# Swapping antibody side chains against an ASCH domain protein

The surface this antibody Fv covers is a mixed patch of helices, strands and loops on an ASCH domain-containing protein from Bacillota. Every structure and binding effect here is computed rather than measured, and may be mistaken.

Target: MKEQQMWREFISAHPEYQNKTYQAWSYGVEPDELARLTIENIKTATASAFEEYALENEALPEEGELNIILDANEEAVCITKTIKVTVIPFIEVSNEHAYKEGEGDRSLHYWRAVHKDFFNQSYTKKGLTFHEHIPVVCEEFEVIYK

Starting binder: VH: EVQLVQSGAEVKKPGASVKVSCKASGYDFTDRNVYWVRQAPGQGLEWIGEILPEEGTTNFNEKFKSRATLTVDTSTSTAYLELSSLRSEDTAVYYCARMGVDDYWGQGTLVTVSS VL: DIQMTQSPSSLSASVGDRVTITCKASQNIDFAVAWFQQKPGKAPKGLIYSARLLASGVPSRFSGSGSGTDFTLTISSLQPEDFATYYCQQFLSEPWTFGQGTKVEIK

Modelled complex:
């Protein structure tokens, strides 16, 4: 189903959200797998680079924001609600956050390796230099509809 | 709440060593670097080094590398700065800190080096 | 080492004034600058991280801007509690170096 249909079903079941807005997007890497992990409550967190929001003049994620997660075919999979947003240096991202991201063996070691590569590529593309003290926007979320 | 509590003031003679402790509470000590910064009387701030407690990995300001030792005891959530071969210009307030977007500092430890 | 040079080294201002402090890096540091406030006898307190990210609990009258080599801390309307010394610090490359400080005094 498309995100607009999922939203209509959701607010019909939960009218308290009828005046809220949402964003719809798919994960940038492995969208079907990460969406599956999200529905299964294995992936309950994500991370992004603060300085990329700053370059694009975009607002940071906020608690209470609603997102519709799309699969690789842009079909709606679930609705998530942002529970917590913290901004911390990359090197200080916790074991707990890495576990909540649900990727690989869920270890901090795996998380750092994958995200170091990911942020380094995205930073280079924008003319920035990755370093281990960049501020990382850590979001926790829960599935509220599927 | 995050707290960093440092050991008390020290008076040392030139050539001695000093060891300053910094006990952390209110967060997972192994997830955060501990920074050491000093401030001589009437002067600005000077970074000494940092330690990541998880691995014990250290980075030093080269100025201090030959005389400074940073250690942690994860069982007590305590970081230590040891500075050897003290001179009068080492007289300063020594701070430990958990740096980042939100920072937390110890109360400072005055080390006085005089003959 | 990356040198951080603050201007001015001191200034006098009145409550309600707009205060601007600049910090220049000796080489490009992207956004890797933090700003700290320090009152006499107290530990420093972080205000701004990565040029413009406001720390929790810091009043919105504080703002940071700049990238590359030129950075600015602005206090839009100075309050009595803002009379302090302000430091910038770079954290792109070791050693993490501080500016020499800017003392903001009552006029």
């Amino acid at each position: 189903m498309k995100e607009q249909q999922m939203w209509r079903e959701f607010i019909s079941a939960h009218p308290e959200y009828q005046n809220k807005t949402y964003q719809a997007w798919s994960y940038g890497v492995e969208p079907d797998e990460l969406a599956r992990l999200t529905i299964e409550n294995i992936k309950t967190a994500t991370a992004s680079a603060f300085e990329e929001y700053a370059l694009e003049n975009e607002a940071l994620p906020e608690e209470g924001e609603l997102n519709i997660i799309l699969d690789a075919n842009e079909e709606a999979v679930c609705i998530t609600k942002t529970i917590k947003v913290t901004v911390i240096p990359f090197i200080e991202v916790s074991n707990e956050h890495a576990y909540k991201e649900g990727e690989g063996d869920r270890s901090l070691h795996y998380w750092r390796a994958v995200h170091k590569d990911f942020f380094n590529q995205s930073y280079t593309k924008k003319g920035l230099t990755f370093h281990e003290h960049i501020p990382v926007v850590c979001e926790e979320f829960e599935v509220i509809y599927k | 709440e995050v707290q960093l509590v440092q050991s008390g003031a020290e008076v040392k003679k030139p050539g001695a060593s000093v060891k300053v402790s910094c006990k952390a509470s209110g967060y997972d000590f192994t997830d955060r670097n501990v920074y050491w910064v000093r401030q001589a009387p009437g002067q600005g701030l000077e970074w000494i080094g940092e330690i990541l407690p998880e691995e014990g990995t250290t980075n030093f300001n080269e100025k201090f590398k030959s005389r400074a030792t940073l250690t942690v005891d994860t069982s007590t959530s305590t970081a230590y700065l040891e500075l050897s071969s003290l001179r009068s210009e080492d007289t300063a307030v020594y701070y430990c800190a958990r740096m980042g977007v939100d920072d937390y500092w110890g109360q400072g430890t005055l080390v006085t080096v005089s003959s | 080492d990356i040198q951080m040079t603050q201007s001015p080294s001191s200034l006098s201002a009145s409550v309600g004034d707009r205060v601007t402090i600049t910090c220049k890096a000796s080489q490009n540091i992207d956004f890797a600058v933090a700003w700290f406030q320090q009152k006499p006898g107290k530990a420093p307190k972080g205000l701004i991280y990565s040029a413009r990210l406001l720390a929790s609990g810091v009043p919105s009258r504080f703002s940071g801007s700049g990238s590359g080599t030129d950075f600015t801390l602005t206090i839009s309307s100075l309050q009595p509690e803002d009379f302090a010394t302000y430091y910038c610090q770079q954290f792109l490359s070791e050693p993490w170096t501080f500016g020499q400080g800017t003392k903001v005094e009552i006029k």

Numbering runs sequentially along each chain. Binder residues are labelled heavy or light, and all others belong to the target. At the start, the light chain lies across F50, E51, L55 and the stretch from L128 to P135, while the heavy chain reaches V87, E92, S94 and H133. Each variant is built on, and compared with, the best design so far.

## Heavy V101E

Q: If I introduce heavy V101E, does predicted binding go down?

A: Yes, it drops. In CDR-H3, valine and glutamate both rest against V87. Holding a charge against that nonpolar side chain probably costs more than the contact returns. The starting design stays.

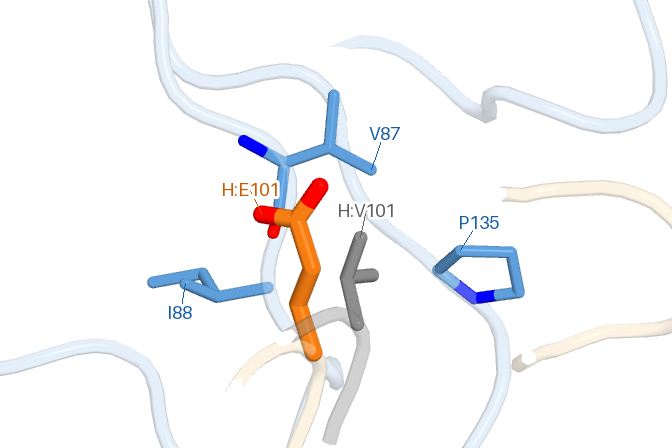
Heavy V101E near V87, I88 and P135, with the old side chain gray, the new one orange and target residues blue. Only one of the repeated predictions is pictured each time, with dashes for its possible hydrogen bonds; the description keeps to bonds found in a majority of the models.

## Light D30I, F91T and W96L

Q: Do light D30I, F91T and W96L leave predicted binding intact?

A: No, they impair it severely, and the variant has no reliable placement on the target. Light D30 in CDR-L1 had touched L128 and hydrogen-bonded to the T129 backbone, a bond isoleucine's side chain cannot make. In CDR-L3, light F91 had met H131 and H133, and light W96 had met H133. Losing a polar anchor and both aromatic side chains may be too much at once. None of the swaps is kept.

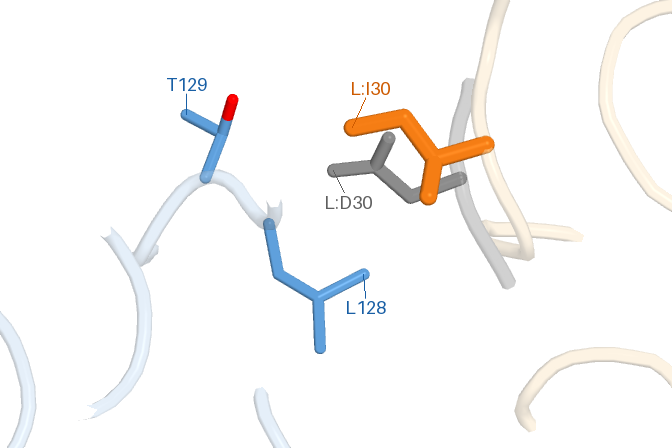
Light D30I near L128 and T129, with the variant laid onto the earlier design's pose.

## Light S50Y

Q: Is light S50Y predicted to strengthen or weaken binding?

A: It is predicted to weaken it. The CDR-L2 serine hydrogen-bonds to E51 and touches P135. Tyrosine leans on both but loses the bond, and nearby light R52 stops packing against A54. The spot seems too tight for a ring, and serine stays.

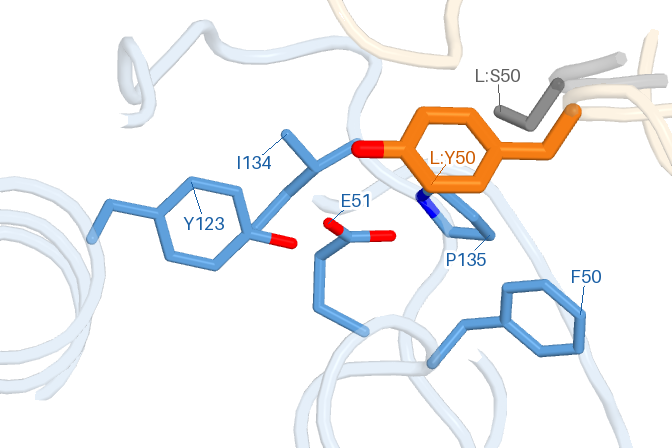
Light S50Y among F50, E51, Y123 and P135.

## Light W96F

Q: Does light W96F gain or lose predicted affinity?

A: It gains affinity. Both rings lie against H133, but the smaller one may let the interface settle differently. Heavy N33 gains a backbone hydrogen bond to E92, and light F31 reaches A54. In exchange, heavy Y35 and light Y49 lose their bonds to H133, light S50 leaves P135, and light D30 nears the like-charged E51. The contacts alone do not explain the net gain. This becomes the best design so far.

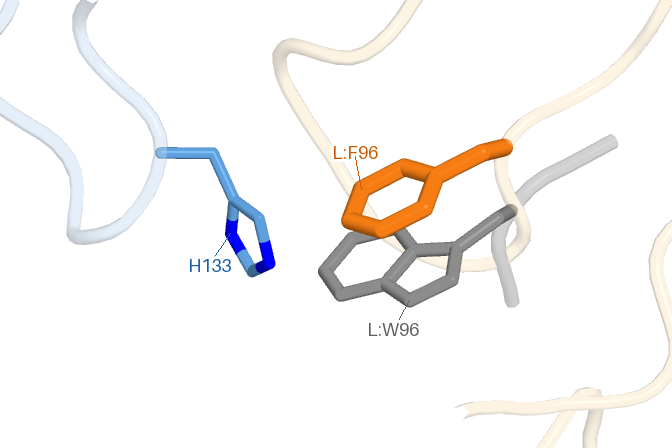
Light W96F beside H133.

## Light Y49M

Q: If I make light Y49M, is binding expected to fall?

A: Yes, it falls. This framework tyrosine sits against P135, whereas methionine only grazes F50. Light F91 picks up P135 and light D30 moves away from E51, apparently without making up the loss. A flat ring may fill this space better than a flexible chain, and tyrosine stays.

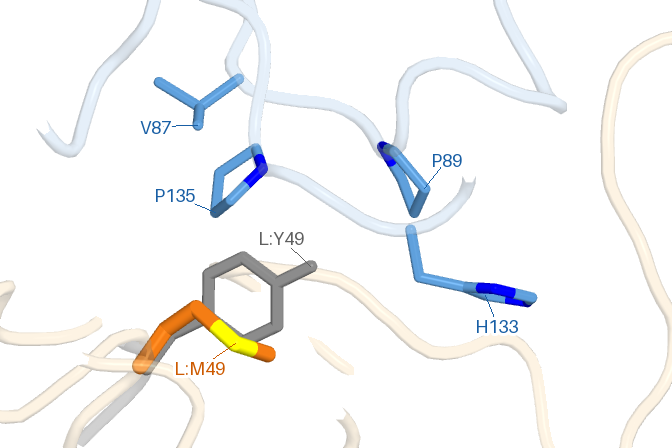
Light Y49M near V87, H133 and P135.

## Light L92F

Q: Does light L92F leave modelled binding intact?

A: Yes, and it improves it. Leucine at this CDR-L3 position reaches only H131, while phenylalanine spans T129 and H131. The broader ring probably covers more of the target loop. The swap is carried forward.

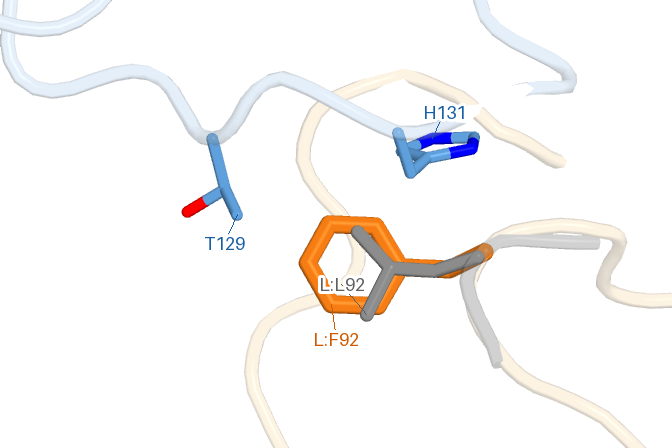
Light L92F beside T129 and H131.

## Heavy N33L, heavy V101D and light R52L

Q: Are heavy N33L, heavy V101D and light R52L predicted to strengthen or weaken binding?

A: Together they are predicted to strengthen it. In CDR-H1, heavy L33 keeps the backbone bond and packing with E92 and adds nonpolar contact with I91. In CDR-L2, light L52 keeps F50 and A54 but gives up arginine's hydrogen bonds to N57 and the E58 backbone. Heavy D101 hardly reaches V87, so it may escape the cost suggested for the longer glutamate.

Elsewhere, heavy R32 gains packing against E92 and light S50 regains P135, while heavy Y35 loses a bond to E92 and light L53 leaves L60. No single swap can take the credit, and all three are kept.

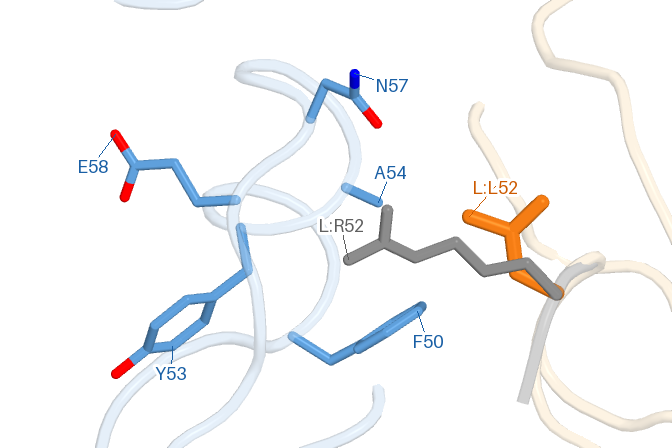
Light R52L near F50, A54, N57 and E58.

## Heavy Y35S, light A32I and light L52I

Q: Does predicted affinity rise or fall with heavy Y35S, light A32I and light L52I?

A: Neither; it is about unchanged. Light I32 in CDR-L1 presses against E51, H131 and P135, where alanine only brushed the first two. However, light I52 keeps F50 without A54, and heavy S35 loses tyrosine's faint touch on H133. Gains and losses may cancel. The swaps are not adopted.

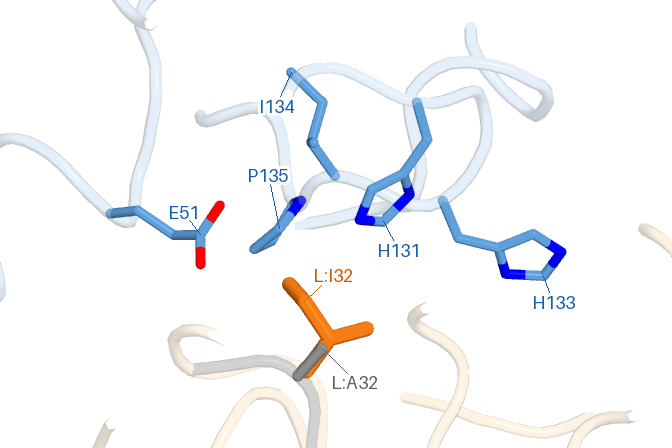
Light A32I near E51, H131 and P135.

## Heavy E54D

Q: If I introduce heavy E54D, does computed binding go down?

A: No, it holds about steady. Either acid at this CDR-H2 position hydrogen-bonds to N95, suggesting that the carboxylate matters more than its reach. Glutamate stays.

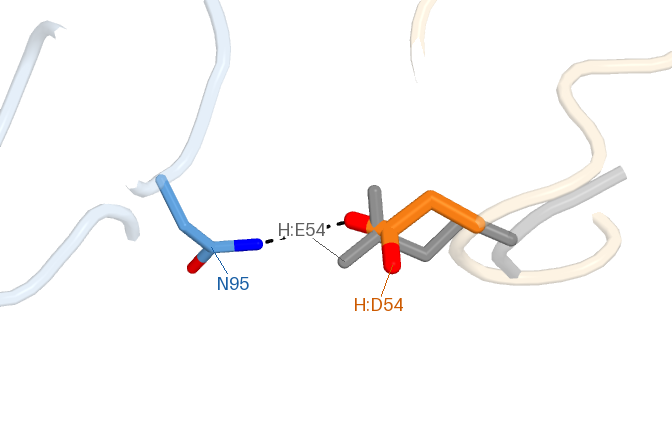
Heavy E54D beside N95.

## Light S50E, L53F and F91Y

Q: Does predicted binding survive light S50E, L53F and F91Y intact?

A: No, it suffers badly. Light E50 keeps serine's contacts with F50 and P135 but brings its negative charge up against E51. Light F53 in CDR-L2 keeps F50 and trades V87 for A54, while light Y91 skims H131 and H133 just as phenylalanine does. Light F31 loses its backbone bond to E51, and light Y49 shifts from V87 to F50. Repulsion and crowding are plausible causes, though no swap is isolated. All are discarded.

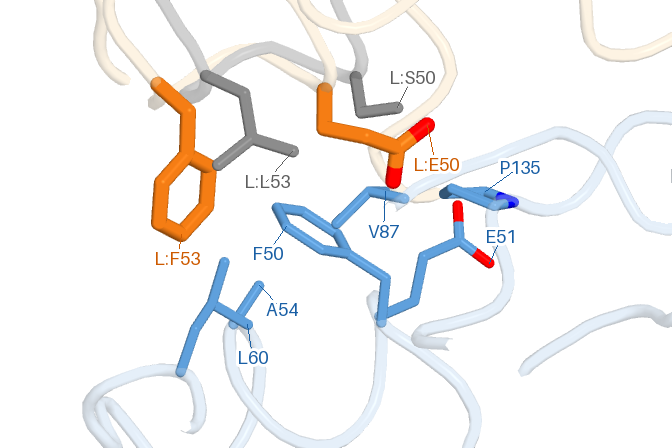
Light S50E and L53F among F50, E51, A54, V87 and P135.

## Heavy L33P, E54W and N59Y

Q: Should heavy L33P, E54W and N59Y strengthen or weaken modelled binding?

A: They are predicted to weaken it greatly. Heavy P33 still meets I91 and E92, but proline has no backbone NH and the bond to E92 disappears. Heavy W54 trades the N95 bond for packing against I91 and R112, and heavy E55 loses its salt bridge to R112. Heavy Y59 in CDR-H2 gives up a slight touch on H133.

Heavy Y35 gains a bond to H133 and heavy L52 reaches I91, but these seem not to offset the lost polar links. The best design so far stands.

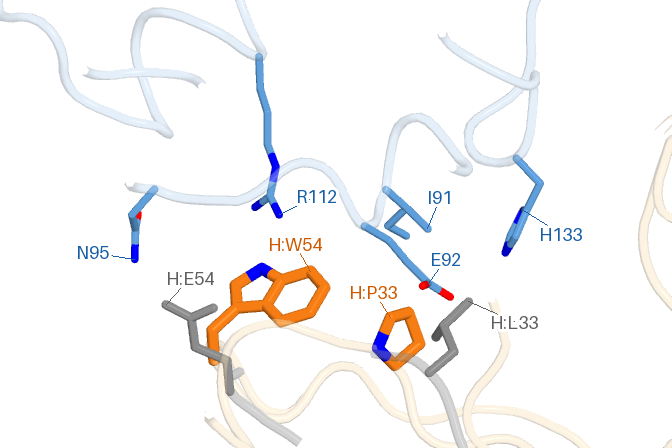
Heavy L33P and E54W near I91, E92, N95 and R112.

## Light D30E, F31W and F92L

Q: Is affinity predicted to be gained or lost with light D30E, F31W and F92L?

A: It is lost. Light E30 reproduces aspartate's contacts. Light W31 in CDR-L1 still covers E51, A54 and L55 but lacks the backbone bond to E51. Light L92 lets go of T129 and scarcely meets H131, undoing an earlier gain and probably contributing to the decline. New contacts from light L53 to L60 and light F91 to P135 do not rescue the variant, which is set aside.

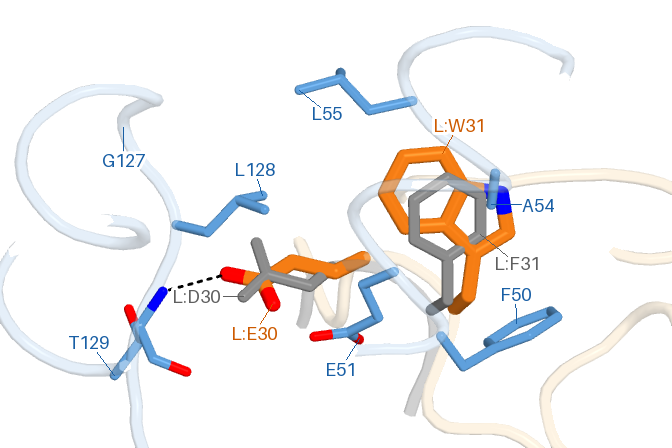
Light D30E and F31W near E51, A54, L55, L128 and T129.

## Heavy L33K, light L52F and light F92Y

Q: If I combine heavy L33K, light L52F and light F92Y, does predicted binding go down?

A: Yes, steeply, and no dependable bound structure emerges. The swaps put a charge where leucine met I91 and E92, a bulkier ring where leucine met F50 and A54, and a hydroxyl on the ring that met T129 and H131. Any could disturb the fit, but there are no trustworthy new contacts to show which. None is kept.

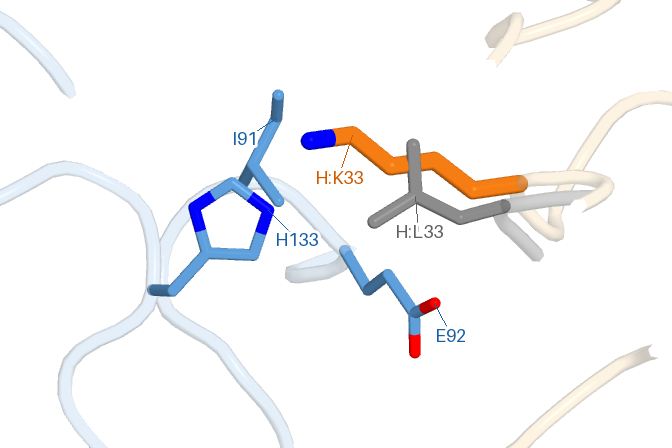
Heavy L33K near I91 and E92, with the variant laid onto the earlier design's pose.

## Light F31L

Q: Does light F31L leave predicted binding intact?

A: No, it impairs binding. Leucine retains the backbone bond and packing with E51 but no longer reaches A54 or L55. Phenylalanine's ring seems needed to span this helix face, and it stays.

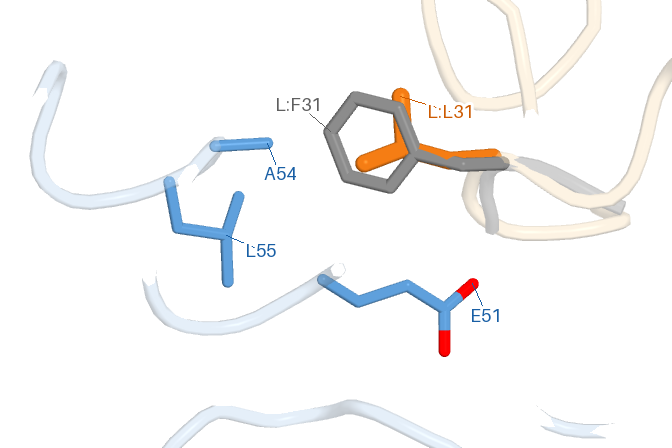
Light F31L beside E51, A54 and L55.

## What this target wants from a binder

The best design overall carries heavy N33L and V101D with light R52L, L92F and W96F. It is predicted to bind far better than the start, and its modelled interface is well defined.

Final binder: VH: EVQLVQSGAEVKKPGASVKVSCKASGYDFTDRLVYWVRQAPGQGLEWIGEILPEEGTTNFNEKFKSRATLTVDTSTSTAYLELSSLRSEDTAVYYCARMGDDDYWGQGTLVTVSS VL: DIQMTQSPSSLSASVGDRVTITCKASQNIDFAVAWFQQKPGKAPKGLIYSALLLASGVPSRFSGSGSGTDFTLTISSLQPEDFATYYCQQFFSEPFTFGQGTKVEIK

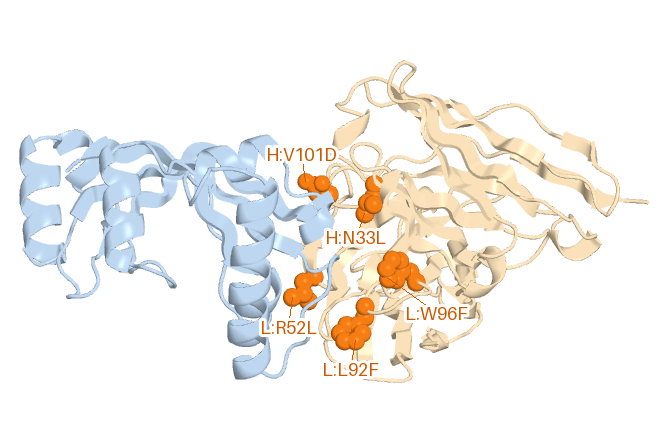
The final complex, with the target pale blue, the binder pale orange and side chains that differ from the start as orange spheres.

On the light chain, the predictions favor rings in particular places: light F31 across E51, A54 and L55, light F92 over T129 and H131, light F96 against H133, and light Y49 beside V87. Light S50 does best small and uncharged. Light L52 and L53 supply nonpolar contact around F50, and light D30 bonds to the T129 backbone, though single swaps never test these three.

On the heavy chain, the favored design pairs heavy L33, which covers I91 and bonds through its backbone to E92, with a polar network. Heavy R32 forms a salt bridge with E92 and heavy E55 with R112, heavy E50 bonds to H133, and either acid at heavy 54 serves N95.

The predictions argue against leucine at light 31 or 92, methionine at light 49, tyrosine at light 50 and glutamate at heavy 101. With less certainty, because the swaps came in groups, they also disfavor an acid at light 50, proline or lysine at heavy 33, and tryptophan at heavy 54.